Mutation trials on a nanobody against thioredoxin

Target, thioredoxin: MEIKILGSGCPNCIRLEKTVVEALKGLGKEEKVEKVTDYVDIVSYGVMSTPALVIDGKVIFSGQVPSLQKITEYLK

Starting nanobody, numbered sequentially along the chain: EVQLVESGGGLVQPGGSLTLSCAASGSISNFEVMAWYRQAPGKKRELVAGISLSGRPVYMDSVKGRFTISRDNAKNSVYLQMNSLRAEDTAVYYCTAFKDRGDSGYLEPYWGQGTLVTVSS

Structure prediction before any mutation:
């Protein structure tokens, strides 16, 4: 499972990262979470808003920070 | 606040060329990314090309080798050179600017009004 968070360190981007890490811990998974911070690379994924979550090359959502429960469901 | 105005759209035959221009009402040096998006009838808006402050471009696969994005910070303008045009390139093309609000890290897009490109035999 390849997990990427798109964003340059904004408060919501930090909140999403923390939620993803917490969800992985709750699932007992040891997955690497990559941060994509270069703006032109972020835009190249086709998102218009950050933060965004990418799993296995697919954008799952953008411009929001879903609940821990919903993030956990995406990472199962 | 910035206003973005596109120009250069029109009717062109397959294999033809067009240059799109985007004039900004203010300095484009304040935007992290300048980009071109397009939307064909009945389809979702998609990224065509983007360019960083340093001039590093990215392109969607279908336009690589045919389209070139460039920026002129002194003229507050962004360009899209479109060569070897195909029918599937028919769309409204939008100039887009992405601004980081600084301490928020939020990347906010600003959109132009769009310019129509029609590629028809």
């Amino acid at each position: 499972m390849e997990i990427k968070i798109l964003g340059s360190g904004c408060p919501n981007c930090i909140r999403l990262e923390k939620t993803v890490v917490e969800a992985l811990k709750g699932l007992g998974k040891e997955e690497k979470v990559e941060k994509v911070t270069d703006y032109v690379d972020i835009v190249s994924y086709g998102v218009m808003s950050t933060p965004a979550l990418v799993i296995d090359g697919k954008v799952i959502f953008s411009g929001q920070v879903p609940s821990l429960q919903k993030i956990t469901e995406y990472l199962k | 606040e910035v206003q973005l105005v596109e120009s250069g759209g029109g009717l062109v035959q397959p294999g033809g060329s067009l240059t799109l221009s985007c004039a900004a009402s203010g300095s484009i040096s304040n935007f992290e990314v300048m980009a071109w998006y397009r939307q064909a009838p009945g389809k979702k808006r998609e990224l065509v090309a983007g360019i960083s402050l340093s001039g590093r471009p990215v392109y969607m696969d279908s336009v690589k080798g045919r389209f070139t994005i460039s920026r002129d910070n002194a003229k507050n303008s962004v360009y899209l050179q479109m060569n070897s045009l195909r029918a599937e390139d028919t769309a409204v093309y939008y100039c887009t600017a992405f601004k980081d609000r600084g301490d928020s890290g939020y990347l906010e897009p600003y959109w132009g009004q769009g310019t129509l490109v029609t590629v028809s035999s």

All structures and binding outcomes here were predicted by computation, and none was measured experimentally.

Trial 1. Glu32→Asp shortened a binder CDR1 side chain that lay against target Tyr39. Once it was introduced, the nanobody became a tighter predicted binder, and the variant became the parent sequence. Asp32 kept the contact, perhaps holding the same charge beside the ring with less flexibility to lose.

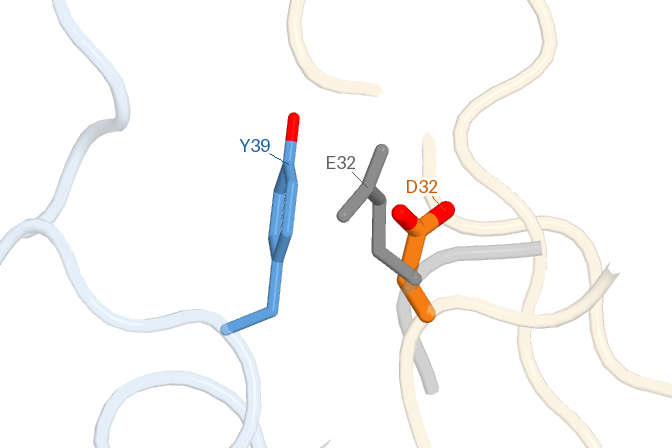
Glu32→Asp beside target Tyr39, with the old side chain gray, the new one orange and target residues blue. These views use one predicted model apiece and draw its polar contacts as dashes; only those that persist from model to model count as bonds in the text.

Trial 2. Val33→Ala trimmed a CDR1 residue that touched the target's helical Tyr39, Val40 and Val43. Expected binding was weaker than that of the parent sequence, which was retained. No reliable pose emerged, but alanine probably covered too little of this hydrophobic patch.

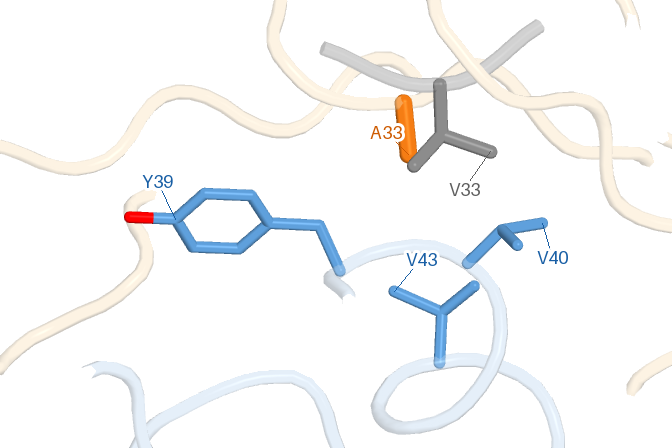
Val33→Ala with target Tyr39, Val40 and Val43.

Trial 3. Ser52→Arg replaced a small CDR2 residue resting on target Val40. Modelled with the target, the variant seemed a far weaker binder and was dropped. Its placement was uncertain; a long, charged side chain may not have fitted against the valine.

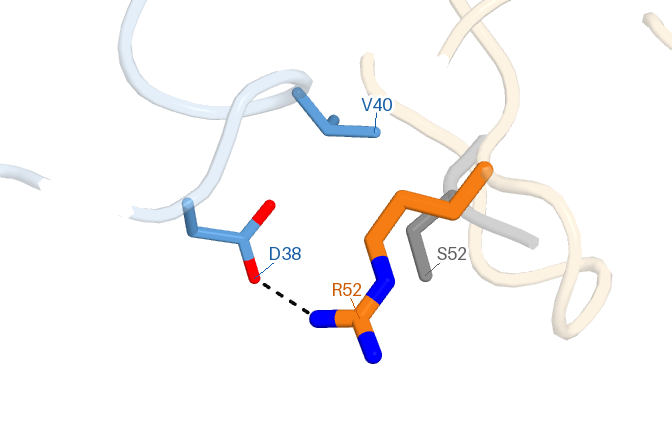
Ser52→Arg with target Asp38 and Val40.

Trial 4. Ile51→Leu altered a CDR2 residue that only grazed target Val40. By prediction, it probably left the nanobody binding about as tightly, and it was not kept. Leucine was equally peripheral, which likely explained the indifference.

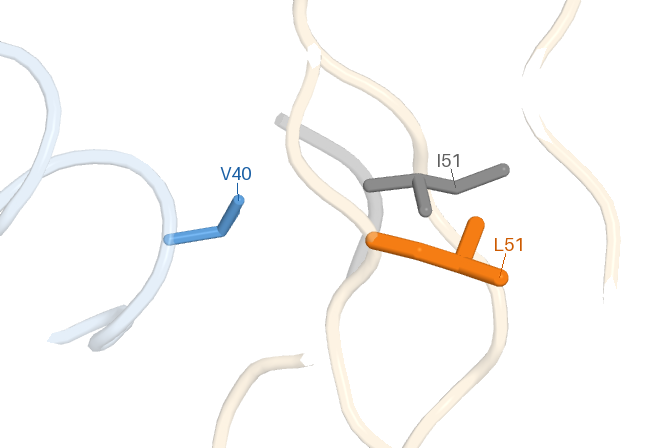
Ile51→Leu near target Val40.

Trial 5. Val33→Lys, Gly50→Ser and Asp103→Leu came together. Binder Val33 had contacted target Tyr39, Val40 and Val43, while CDR2 Gly50 brushed target Val40 and CDR3 Asp103 brushed target Cys10 and Pro11. Predicted affinity fell sharply, and the parent sequence stood. No dependable pose was obtained. A charge on the hydrophobic patch was a plausible cause, though it was not isolated.

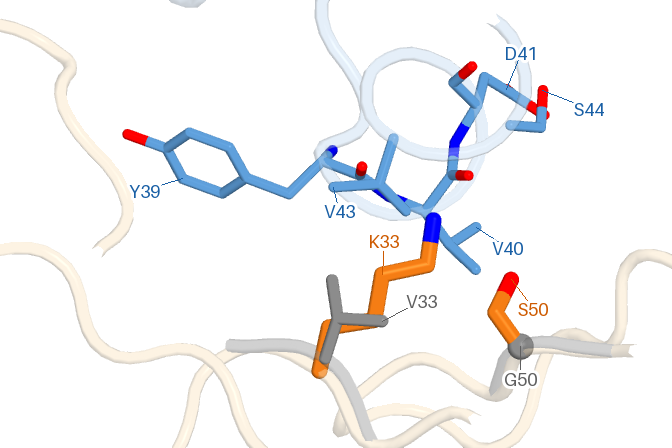
Val33→Lys and Gly50→Ser, laid onto the earlier design's pose, with target Tyr39, Val40, Asp41, Val43 and Ser44.

Trial 6. Val33→Trp, again facing the target helix, was combined with Asp100→Leu and Gly105→His in CDR3. Asp100 had touched and hydrogen-bonded to target Tyr39, and the Gly105 backbone had hydrogen-bonded to target Thr50. Modelled recognition of the target was poorer, and the set was discarded. The new contacts could not be trusted; added bulk or lost hydrogen bonding could have contributed.

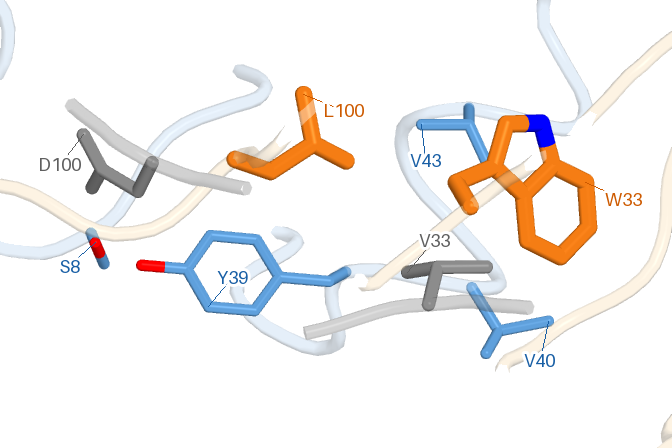
Val33→Trp and Asp100→Leu with target Ser8, Tyr39, Val40 and Val43.

Trial 7. Phe98→Leu changed a CDR3 residue that met Val43 on the target helix and Met48 on the following loop. With this mutation the nanobody became a tighter binder in the model, and it was carried forward. Leu98 retained both contacts, suggesting that a smaller aliphatic group fitted there more comfortably than a ring.

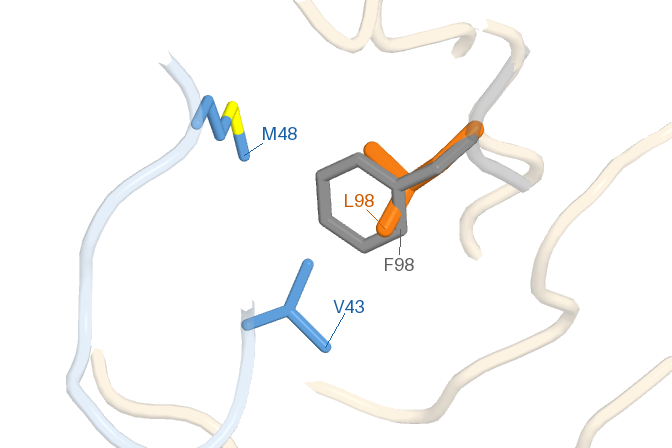
Phe98→Leu with target Val43 and Met48.

Trial 8. Tyr106→Leu and Pro109→Tyr replaced CDR3 residues that both leaned on target Met48. Binding was expected to be weaker than the parent sequence's, and neither was kept. Binder Tyr109 still met the methionine, but Leu106 only skimmed target Met48 and Ser49, and binder Leu98 lost its Met48 contact. Together, the mutations apparently loosened the packing around that side chain.

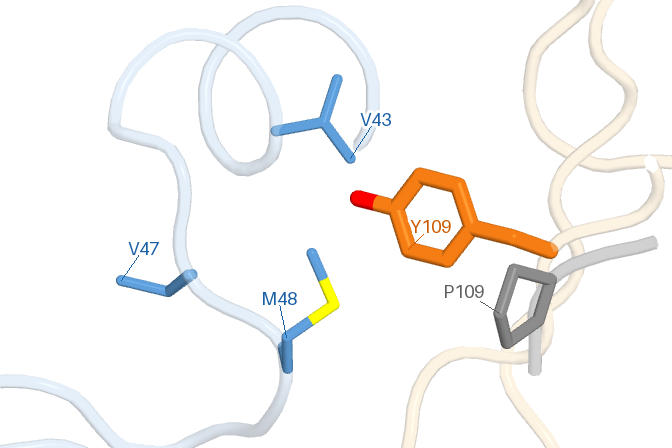
Pro109→Tyr with target Val43, Val47 and Met48.

Trial 9. Leu98→Met put an unbranched chain at the CDR3 position touching target Val43 and Met48. In the modelled complex, the variant seemed about equal as a binder, so leucine stayed. Met98 contacted only target Val43, and the contacts did not explain why losing Met48 cost so little.

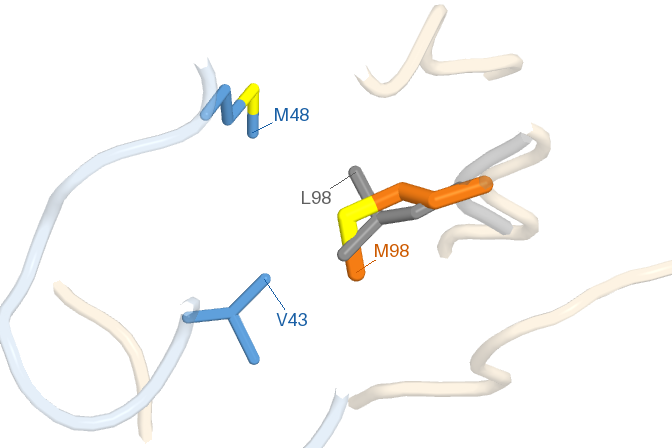
Leu98→Met with target Val43 and Met48.

Trial 10. Gly105→Tyr added a ring where the CDR3 backbone hydrogen-bonded to target loop residue Thr50. The prediction was that it probably left the nanobody binding less tightly, and glycine was retained. The hydrogen bonds persisted, Tyr105 reached target Cys10 and Pro11, and binder framework Tyr37 gained target Met48. These additions did not explain the decline; possibly the loop needed a backbone shape easiest for glycine.

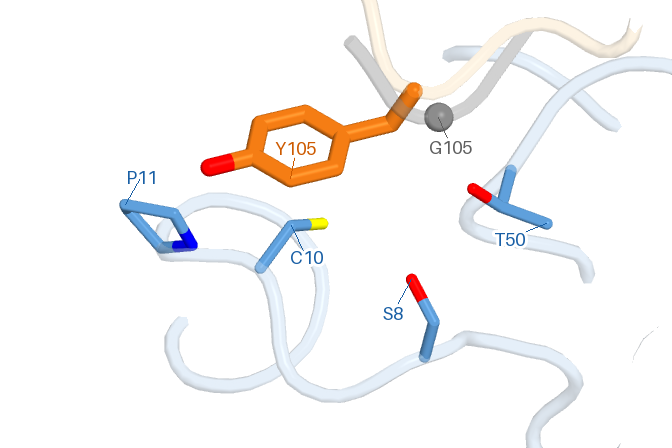
Gly105→Tyr with target Ser8, Cys10, Pro11 and Thr50.

Trial 11. Asp32→Ala in CDR1 and Val58→Phe in CDR2 changed residues lying against target Tyr39 and Val40, respectively. Predicted affinity went down steeply, and both were dropped. The variant could not be placed with confidence. Reduced cover of the tyrosine or crowding against the helix may have been responsible.

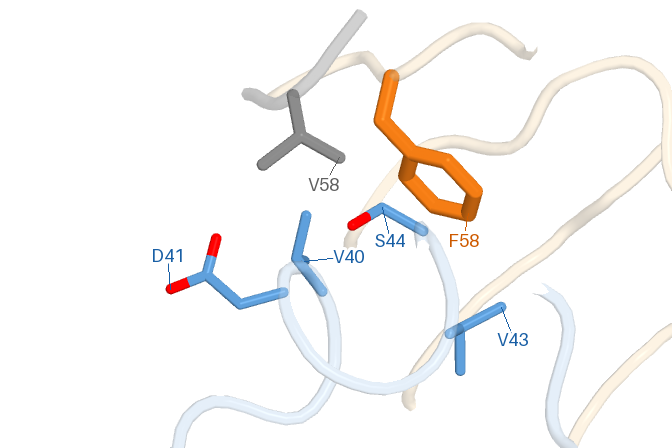
Val58→Phe with target Val40, Asp41, Val43 and Ser44.

Trial 12. Ile51→Leu, at the fringe of target Val40, was paired with Leu98→Ile, facing target Val43 and Met48. Computed recognition was better, and both entered the parent sequence. Each position kept its contacts, while binder Val33 regained one with target Val43. Since Ile51→Leu alone had been neutral, isoleucine's branching close to the backbone at 98 was the likelier contributor.

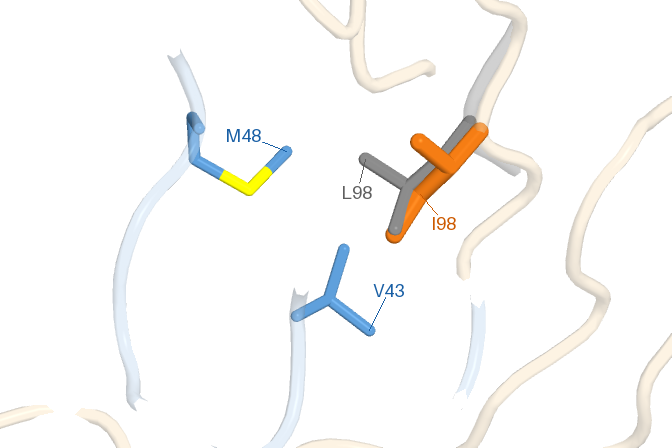
Leu98→Ile with target Val43 and Met48.

Trial 13. Asp100→Ala, Arg101→Tyr and Gly102→Glu rewrote a CDR3 stretch. Asp100 had packed against and hydrogen-bonded to target Tyr39; the others had no consistent contact. Once these were introduced, the nanobody became a tighter predicted binder, and all were carried forward. Ala100 touched the tyrosine without the hydrogen bond, Tyr101 found no steady partner, and Glu102 grazed target Ser8, Cys10, Pro11 and Tyr39. Binder Val33 lost target Val43. The contacts did not account for the gain, and no single mutation could be credited.

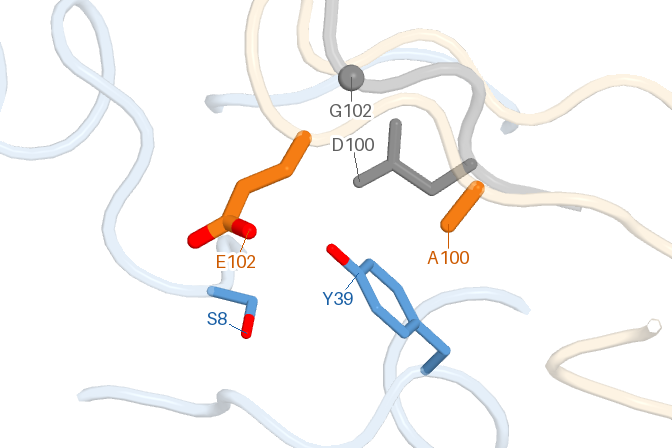
Asp100→Ala and Gly102→Glu with target Ser8 and Tyr39.

Trial 14. Ile98→Leu and Gly105→Gln changed the CDR3 residue packed against target Val43 and Met48 and the one bonded to target Thr50. Expected binding was far weaker than that of the parent sequence, which stood. Leu98 kept both contacts. Gln105 touched target Asn12 and preserved the backbone-to-backbone bond with Thr50, but lost the other bond to it. Strain at 105 and a poorer fit at 98 may both have mattered.

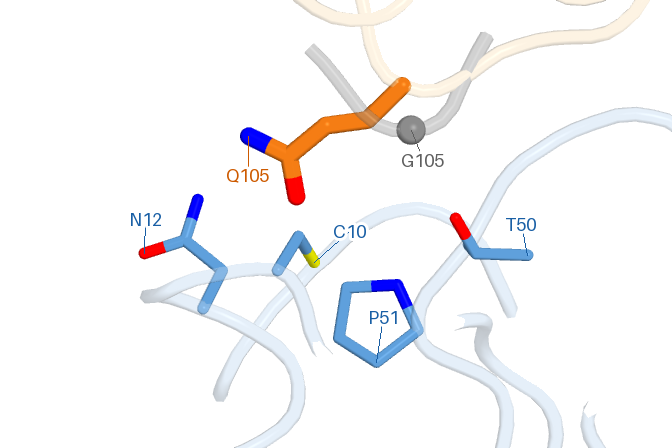
Gly105→Gln with target Cys10, Asn12, Thr50 and Pro51.

Trial 15. Gly50→Tyr enlarged a CDR2 residue just within reach of target Val40, and Pro109→Leu replaced a CDR3 contact with target Met48. The modelled variant appeared a much weaker binder and was discarded. Tyr50 packed against target Asp38 and Val40 and hydrogen-bonded to the aspartate, while Leu109 kept the methionine contact. Binder Ile98 gained target Tyr39 and Val40, and framework Leu47 traded target Ser44 for Val40. However, binder Ser52 lost target Val40, and binder Arg56 lost its salt bridge to target Asp38. The new ring may have displaced the helix from its seat, though the mutations were not separated.

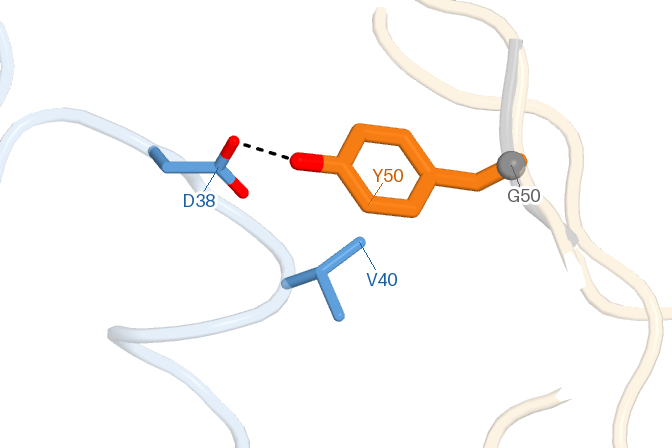
Gly50→Tyr, with the old binder laid onto the new pose, beside target Asp38 and Val40.

Trial 16. Ile98→Phe restored the starting ring at the CDR3 contact with target Val43 and Met48. In the model, it probably left the nanobody binding less tightly, and isoleucine stayed. Both contacts remained, so side-chain shape was the likely difference, consistent with trial 7.

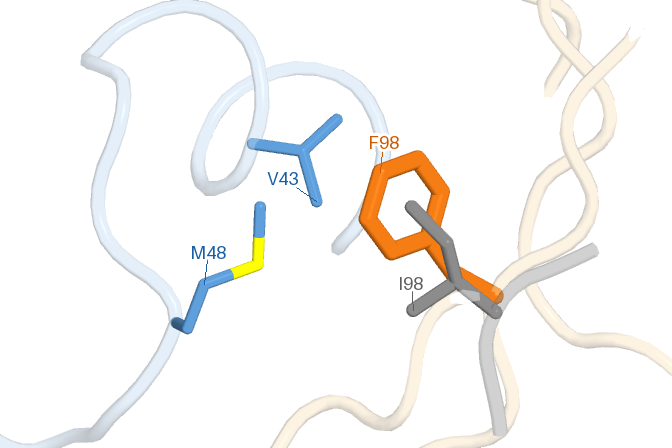
Ile98→Phe with target Val43 and Met48.

Trial 17. Ile98→Met placed a flexible chain where isoleucine met target Val43 and Met48. Predicted affinity went down, and the mutation was not kept. Met98 touched both residues, but presumably fitted less snugly than the more rigid isoleucine.

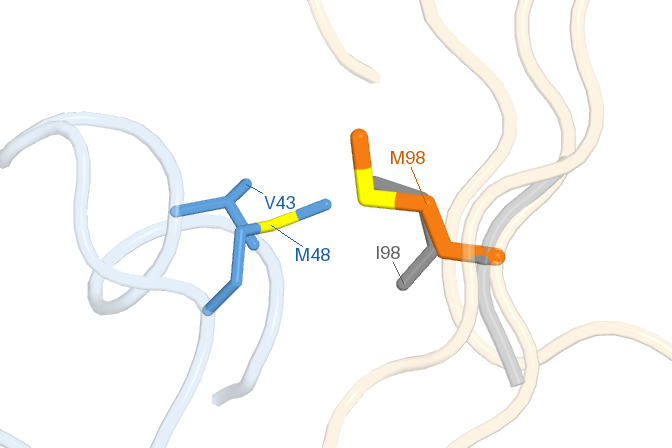
Ile98→Met with target Val43 and Met48.

The best design came from trial 13 and was predicted to bind far better than the start. It carried Glu32→Asp, Ile51→Leu, Phe98→Ile, Asp100→Ala, Arg101→Tyr and Gly102→Glu, and its interface was modelled with confidence.

Final sequence: EVQLVESGGGLVQPGGSLTLSCAASGSISNFDVMAWYRQAPGKKRELVAGLSLSGRPVYMDSVKGRFTISRDNAKNSVYLQMNSLRAEDTAVYYCTAIKAYEDSGYLEPYWGQGTLVTVSS

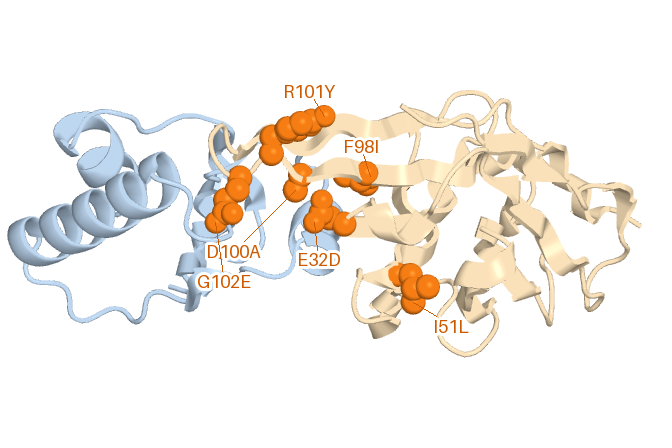
The final complex, with the target pale blue, the binder pale orange and side chains that differ from the start as orange spheres.

The predictions favored compact side chains against the target helix. Binder Asp32, Val33, Ala100 and Leu107 surrounded target Tyr39, with aspartate preferred to glutamate at 32, valine preferred to alanine at 33, and the hydrogen bond from 100 apparently dispensable. Binder Val33, Ser52 and Val58 covered target Val40. Binder Leu47 touched target Ser44, and binder Arg56 formed salt bridges with target Asp38 and Asp41, though neither position was varied.

Toward the target loops, the predictions favored a branched aliphatic residue at binder 98 against target Val43 and Met48, with isoleucine the best of those tried. Binder Leu107 and Pro109 also packed around that methionine. Backbone hydrogen bonds joined binder Leu107 to target Met48 and binder Gly105 to target Thr50, and every variant that replaced this glycine fared worse.

The clearest changes to avoid were alanine at binder 33, arginine at 52, phenylalanine or methionine in place of Ile98, and tyrosine at 105. Larger residues at 33, 50 and 58 and replacements of Tyr106 or Pro109 were also disfavored, but were tried only in combinations. Overall, predicted binding seemed to reward a close fit more than additional contacts.